Client: What is the target, and where does the binder sit on it?

Consultant: It is a TlpA family protein disulfide reductase from Gammaproteobacteria. The site is built mostly from loops, which present a tryptophan, two methionines, other nonpolar side chains and several accessible backbone groups.

Client: The target sequence is MTRSAIAAGVLALSLGTAHAEKTFDLLAEPRPAPAFELTATRGGIVSLSDFRGQYVLVNFWAVWCTPCRKEMPSMQRSYDRLRGPRFEMVAIHVGPTLEQAGRFAEDLGLTFPVLVDEDMRLNDWNVMGLPSTYLVDPEGRIVARAVGEREWDSPAMMQRLEEMLGSAK

The starting design, a 67-residue minibinder, is MTVFEQIKALIEGIDTPPFDKQQYASDKINEQYALGEITKDEALELQKLLIKVMNPLYLEEERRKNQ

Predicted starting complex, target first:
């Protein structure tokens, strides 16, 4: 004898919270993001202030960091869907070398800027492990944080990012 | 030795990959911070130290692989 409540319960769970995927934590109080001015692996200098008027995901990583490497393909897929005048993505390698970070970015086909903090001078970002990712708003304030790897193009994550971008208007 | 000094010594003793030693140390820092055994400033200092130790170990391993 089949139970109708089980089928209804499964459907409700499927619609309510597609699945319990990690996204990011909103900060209770947005804070000014610490400035940076760093060399990009493709050449040139990139500053945080270059992204005023856009949301930017700022990712901290290192070539030896396995979960950092695991999440990068989903970051690229998310970037492909969201890039435009309102959204940018930046990955900051913590520590040397520019050559190693560039090789990794090339091997993975990353198209967002990859920067290198060779001297590891970004203490004020409060990076509590790798990877760490921060969402910075168009006014240059940190509004959200993720510590640890994510699936950056998951349905839940894309919904959260699109909500933050306010793309409906 | 304080908990800070114990973790610092653990990090400074990392002398080869495997990179799971990095994850163990990083988790230990955050665990002891959550327990109140080290301050936030101490936890951040240890995380930075861990990254400083790991970068040259990775570069050495890459050189070895390219022989």
């Amino acid at each position: 004898m089949t139970r109708s409540a089980i089928a209804a319960g499964v459907l409700a769970l499927s619609l309510g919270t597609a699945h319990a995927e990690k996204t990011f934590d909103l900060l209770a109080e947005p804070r000014p993001a610490p400035a940076f001015e760093l060399t990009a692996t493709r050449g040139g200098i990139v500053s945080l202030s270059d992204f005023r008027g856009q949301y930017v995901l700022v990712n901290f990583w290192a070539v030896w960091c396995t979960p950092c490497r695991k999440e990068m393909p989903s970051m690229q897929r998310s970037y492909d869907r969201l890039r435009g005048p309102r959204f940018e993505m930046v990955a900051i390698h913590v520590g040397p070398t520019l050559e190693q970070a560039g090789r990794f970015a090339e091997d993975l086909g990353l198209t967002f800027p990859v920067l290198v903090d060779e001297d590891m001078r970004l203490n004020d970002w409060n990076v509590m492990g790798l990877p760490s990712t921060y969402l910075v708003d168009p006014e240059g304030r940190i509004v959200a944080r993720a510590v640890g790897e994510r699936e950056w193009d998951s349905p839940a994550m894309m919904q959260r990012l699109e909500e933050m971008l306010g793309s409906a208007k | 030795m304080t908990v800070f000094e114990q973790i610092k010594a653990l990090i400074e003793g990392i002398d080869t990959p495997p990179f799971d030693k990095q994850q163990y140390a990083s988790d230990k820092i955050n665990e002891q911070y959550a327990l109140g055994e080290i301050t936030k400033d101490e936890a951040l200092e240890l995380q930075k130290l861990l990254i400083k130790v790991m970068n040259p170990l990775y570069l050495e391993e890459e050189r070895r692989k390219n022989q």

How do they fit together?

Consultant: The structures here are computed models, so every effect on binding is a prediction rather than a measurement. The binder uses its second and third helices. Its F19, Q22, I51, M54, N55 and Y58 gather around target W64, while its N30, Y33, A43, L44 and Q47 surround target M128. Binder K48, I51 and K52 meet target M120. Each step is compared with the parent sequence, meaning the best design up to that point.

Client: What does the first substitution, Q22R in helix 2, do?

Consultant: Predicted affinity decreases, so the parent sequence stays. Both glutamine and arginine lie against target W64, and the contacts alone don't explain the loss. Arginine may bring a charge to a largely nonpolar spot without finding a partner for it.

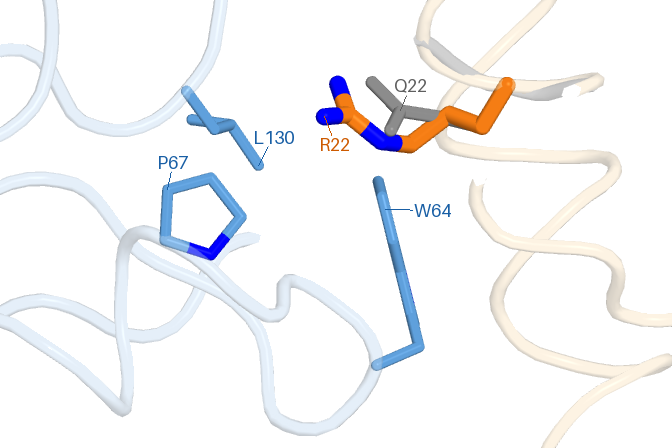
Binder substitution Q22R near target W64, P67 and L130, with the old side chain in gray, the new one in orange and target residues in blue. Each close-up shows one of several predicted models, with close polar atoms joined by dashes; the description keeps to bonds found in a majority of the models.

Client: And L44H, in helix 3?

Consultant: It is disfavored by the calculation and is not kept. Leucine rests against target N126 and M128. With histidine, the model cannot place the binder reliably, so there are no new contacts to interpret. A polar ring is plausibly a poor replacement for leucine beside a methionine.

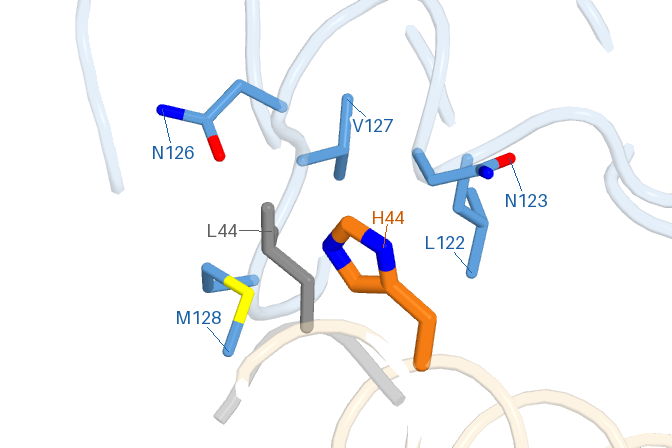
L44H with target L122, N123, N126, V127 and M128.

Client: What happens with I51L and Y58I together?

Consultant: Predicted affinity decreases sharply, and the pair is dropped. In the parent sequence, I51 sits among target W64, V94, M120 and L130, and Y58 covers target V63 and W64. The variant has no dependable docked arrangement. Altering two neighbors of W64 at once may spoil the fit, but the responsibility cannot be divided between them.

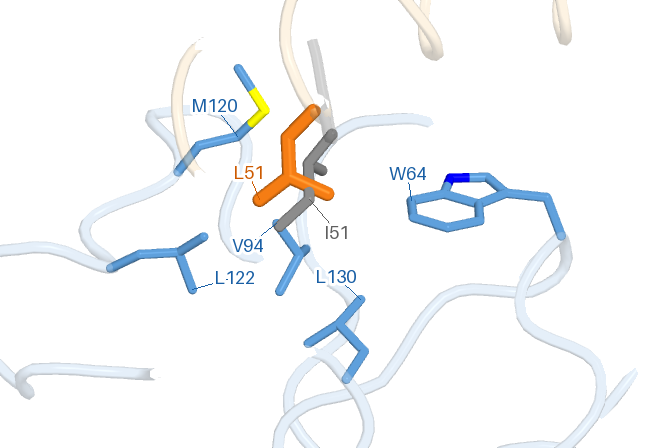
I51L with target W64, V94, M120, L122 and L130.

Client: How about F19I with Q47N?

Consultant: That combination is predicted to diminish binding, so the parent sequence stands. F19 lies against target W64, which isoleucine only grazes. Asparagine at 47 keeps the hydrogen bond to the target M128 backbone but loses glutamine's packing against that residue. Binder N30 also loses its hydrogen bond to M128. Both replacements are smaller and seem to reach less well, though either could account for the result.

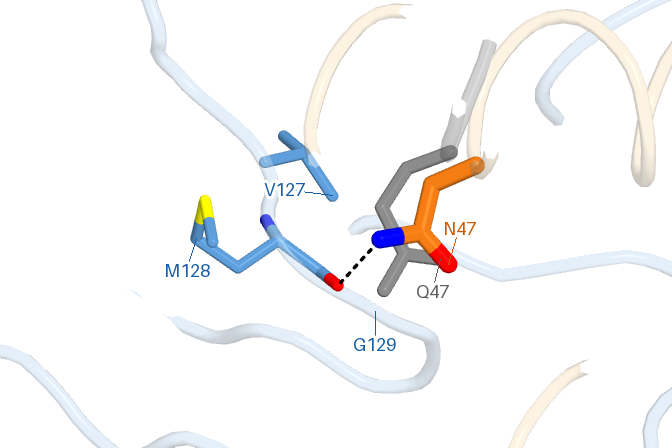
Q47N with target V127, M128 and G129.

Client: What about Q22Y?

Consultant: The calculation favors it, and it enters the parent sequence. Where glutamine met only target W64, tyrosine also lies against target L130 and hydrogen bonds to its backbone. Nearby, binder F19 gains contact with target C65, T66 and P67. Tyrosine probably suits this spot because its ring covers nonpolar surface while its hydroxyl can satisfy a backbone group, a combination arginine does not reproduce.

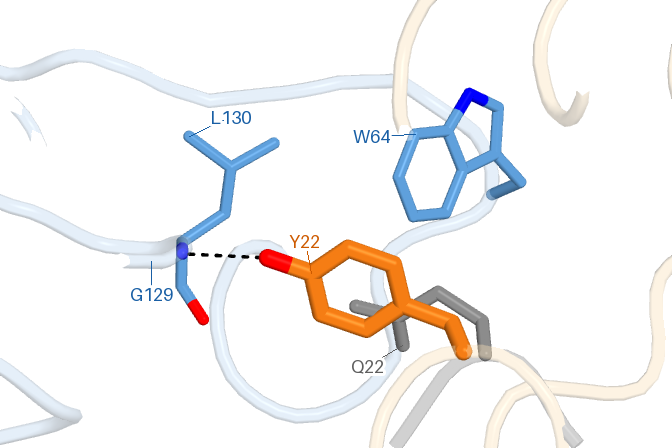
Q22Y with target W64, G129 and L130.

Client: How do K52R and E62Q fare as a pair?

Consultant: Predicted affinity is essentially unchanged, and neither is adopted at this step. Arginine leans on target M120 as lysine does, consistent with both having a long hydrocarbon stem. Binder position 62 only brushes target Q100, whether it is charged or neutral.

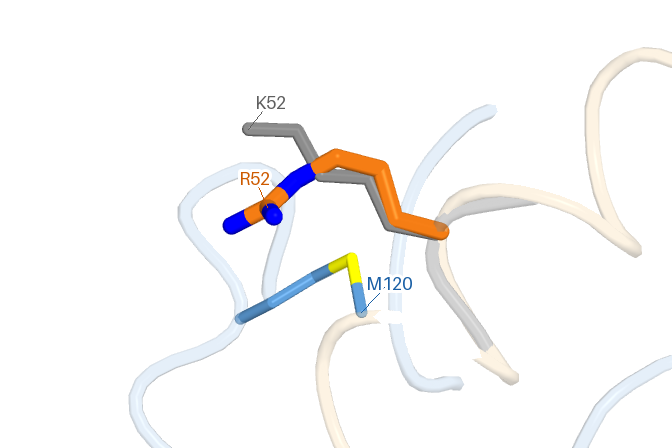
K52R beside target M120.

Client: What does A43T do in helix 3?

Consultant: The calculation is about indifferent to it, so alanine stays. Threonine touches target M128 just as alanine does. There appears to be room for a little more bulk, but it brings no new partner.

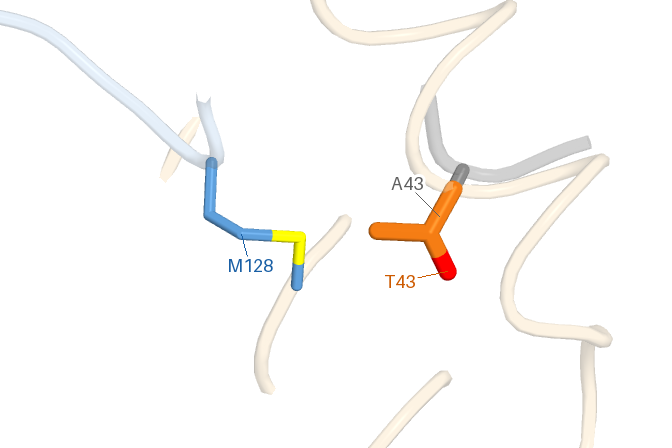
A43T beside target M128.

Client: And A43F at the same position?

Consultant: It is strongly disfavored by the calculation and is discarded. Phenylalanine still contacts target M128, but binder L44 and Q47 stop packing there, and binder K40 loses the contact it has with target N126 in the parent sequence. Since threonine is tolerated, the likely problem is size: the ring seems to crowd its neighbors off the methionine.

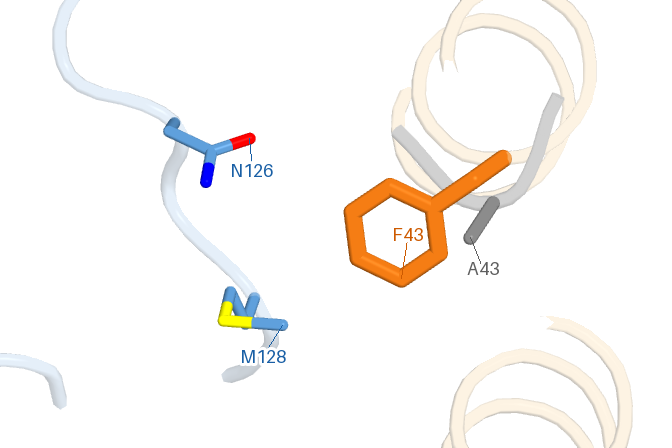
A43F with target N126 and M128.

Client: What is the effect of N30A, in helix 2?

Consultant: Predicted affinity decreases, and asparagine is retained. N30 hydrogen bonds to the backbone of target M128, whereas alanine makes no lasting contact with the target. Binder K40 and A43 also let go of target N126 and M128, respectively, although binder I51 picks up target L122. Removing the polar side chain may loosen this end of the interface.

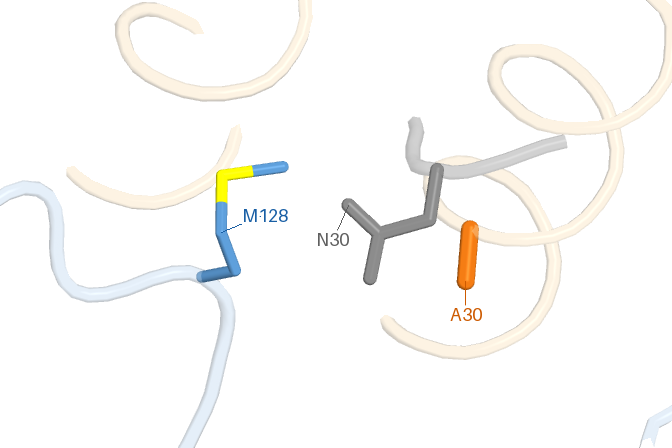
N30A beside target M128.

Client: What about L44D?

Consultant: It is predicted to diminish binding greatly, so leucine remains. Aspartate gives up leucine's contact with target M128 and scarcely reaches target N126. The losses spread: binder K40 leaves target N126, A43 leaves M128, and I51 leaves L130. A short, charged side chain is costly to shield from water and offers little nonpolar surface. Together with the histidine result, this suggests that position 44 needs hydrophobic packing.

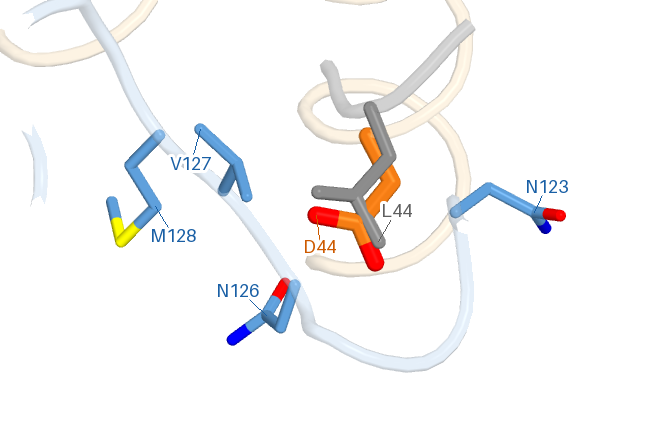
L44D with target N123, N126, V127 and M128.

Client: How does K48W, in helix 3, turn out?

Consultant: It is predicted to boost binding and is carried forward. In the parent sequence, lysine lies along target M120, L122 and N123 and hydrogen bonds to the M120 backbone. Tryptophan keeps all of that and extends to target V94 and V127. Its broad ring likely fills this nonpolar patch better while still offering an NH donor. The predicted gain comes despite binder K40 losing target N126 and binder L59 losing target Q100.

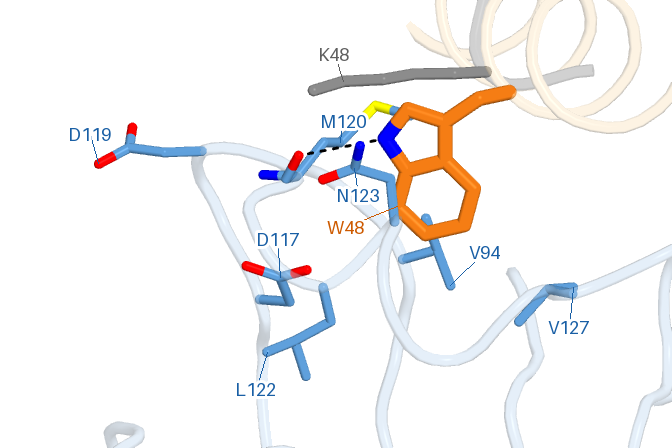
K48W with target V94, D117, D119, M120, L122, N123 and V127.

Client: What happens when K52R is paired with P56E?

Consultant: Predicted affinity increases, and both join the parent sequence. Arginine rests on target M120 as lysine did, and neither proline nor glutamate at 56 steadily touches the target. Binder Y58 gains target Q100, while binder L59 loses target T97. Replacing a proline could relax helix 3, and glutamate could pair with an arginine one turn away, but those are inferences. The earlier K52R step had a different partner and parent sequence, so it doesn't isolate either substitution.

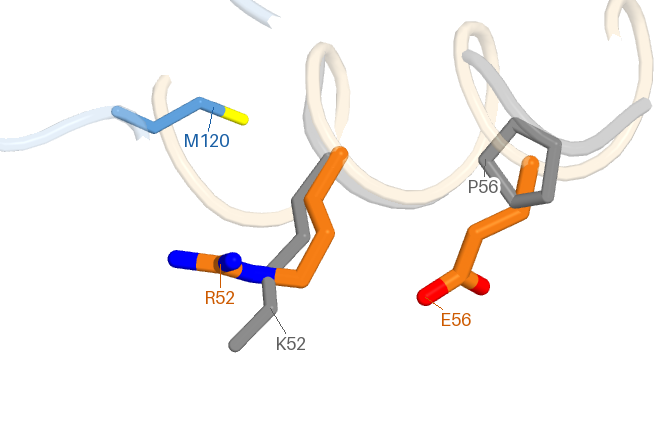
The K52R and P56E step, shown with target M120.

Client: And L44T with Q47Y?

Consultant: The calculation disfavors the pair, which is set aside. Tyrosine keeps glutamine's packing and backbone hydrogen bond at target M128 and adds target G129. Threonine, however, only skims target N123, N126 and M128, with less contact than leucine. Binder N30 loses its hydrogen bond to M128, and binder K40 comes close to target R145, putting positive charges together. The result fits a preference for leucine at 44, but tyrosine may share the responsibility.

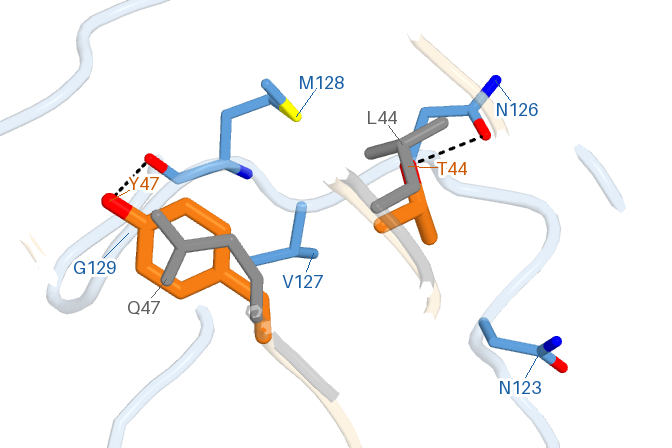
Q47Y and L44T with target N123, N126, V127, M128 and G129.

Client: What do P18Q and K21H do?

Consultant: Together they are favored by the calculation, and both are kept. Position 18 is in a binder loop and 21 is in helix 2, and neither makes steady target contact before or after. Binder Y22 regains its packing against target L130, which had lapsed in the parent sequence. The effect may be indirect, through how the start of helix 2 sits, and cannot be assigned to either substitution alone.

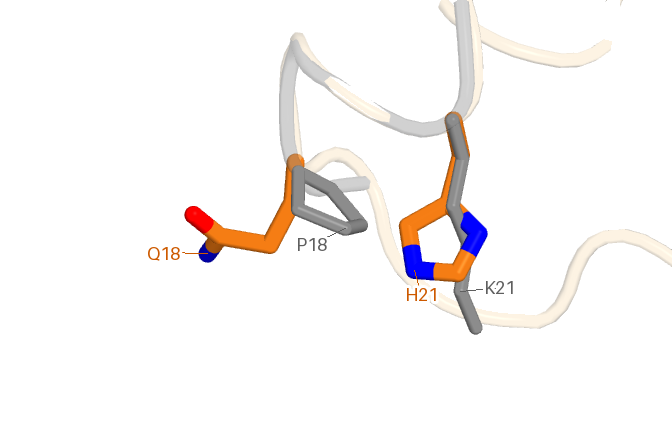
P18Q and K21H, with no target residue near enough to be drawn.

Client: What about N30S?

Consultant: Predicted affinity holds about level, so the parent sequence keeps asparagine. Serine lacks the hydrogen bond to the target M128 backbone and makes only glancing contact there, while binder Y22 loses its packing on target L130. That hydrogen bond therefore looks dispensable in this background. Serine may do better than alanine because it remains polar, though the two are compared with different parent sequences.

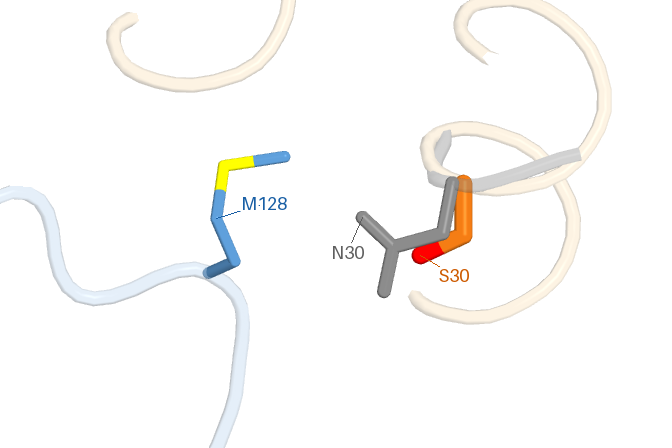
N30S beside target M128.

Client: And I51V?

Consultant: The calculation shows no real change, and isoleucine stays. Valine meets the same target residues: W64, V94, M120 and L130. Both side chains branch next to the backbone, which may preserve the fit despite valine being a carbon shorter. Leucine branches farther out, but it appears only alongside Y58I, so a requirement for that shape is unproven.

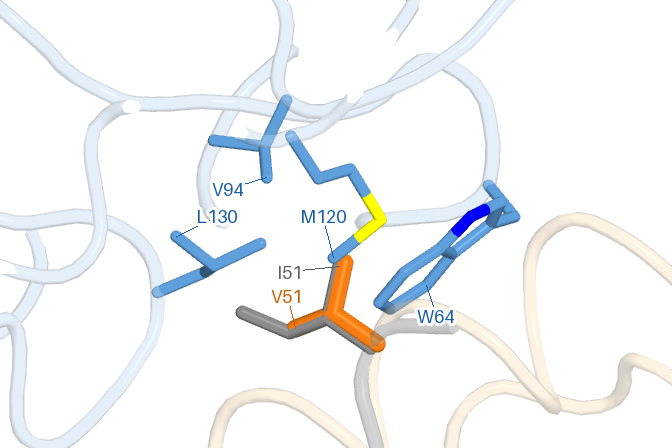
I51V with target W64, V94, M120 and L130.

Client: Which design is best overall?

Consultant: The one carrying P18Q, K21H, Q22Y, K48W, K52R and P56E. Its predicted affinity is far higher than the starting design's, and its interface is modeled with confidence.

Its sequence is MTVFEQIKALIEGIDTPQFDHYQYASDKINEQYALGEITKDEALELQWLLIRVMNELYLEEERRKNQ

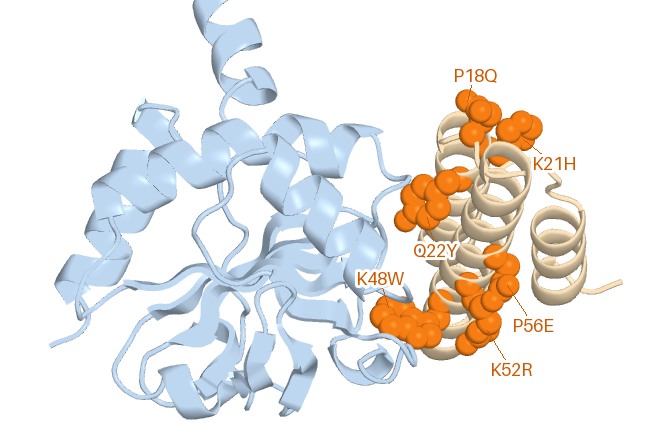
The whole final complex, with the target in pale blue, the binder in pale orange and side chains that differ from the start as orange spheres.

Client: So what does this target want from a binder?

Consultant: The predictions favor nonpolar coverage of its loops, combined with hydrogen bonds to their backbone. Around target W64, that means aromatic binder residues F19, Y22 and Y58, with Y22 also bonding to target L130 and either isoleucine or valine at 51. Binder M54 and N55 complete this patch, with N55 hydrogen bonding to target W64 and the V94 backbone, though neither is varied here.

At target M120, the predictions favor binder W48, whose ring reaches the neighboring valines, with a long side chain at 52. Around target M128, they favor leucine at 44, a small residue at 43, glutamine at 47 and asparagine or serine at 30, alongside the untested Y33.

They disfavor arginine at 22, alanine at 30, a bulky ring at 43 and polar or charged replacements at 44. Paired substitutions that shrink F19 and Q47, or alter I51 and Y58, are also predicted to diminish binding. Positions outside the contact surface deserve attention too, since the favored pairs include replacements of binder prolines 18 and 56, although their individual contributions remain unknown.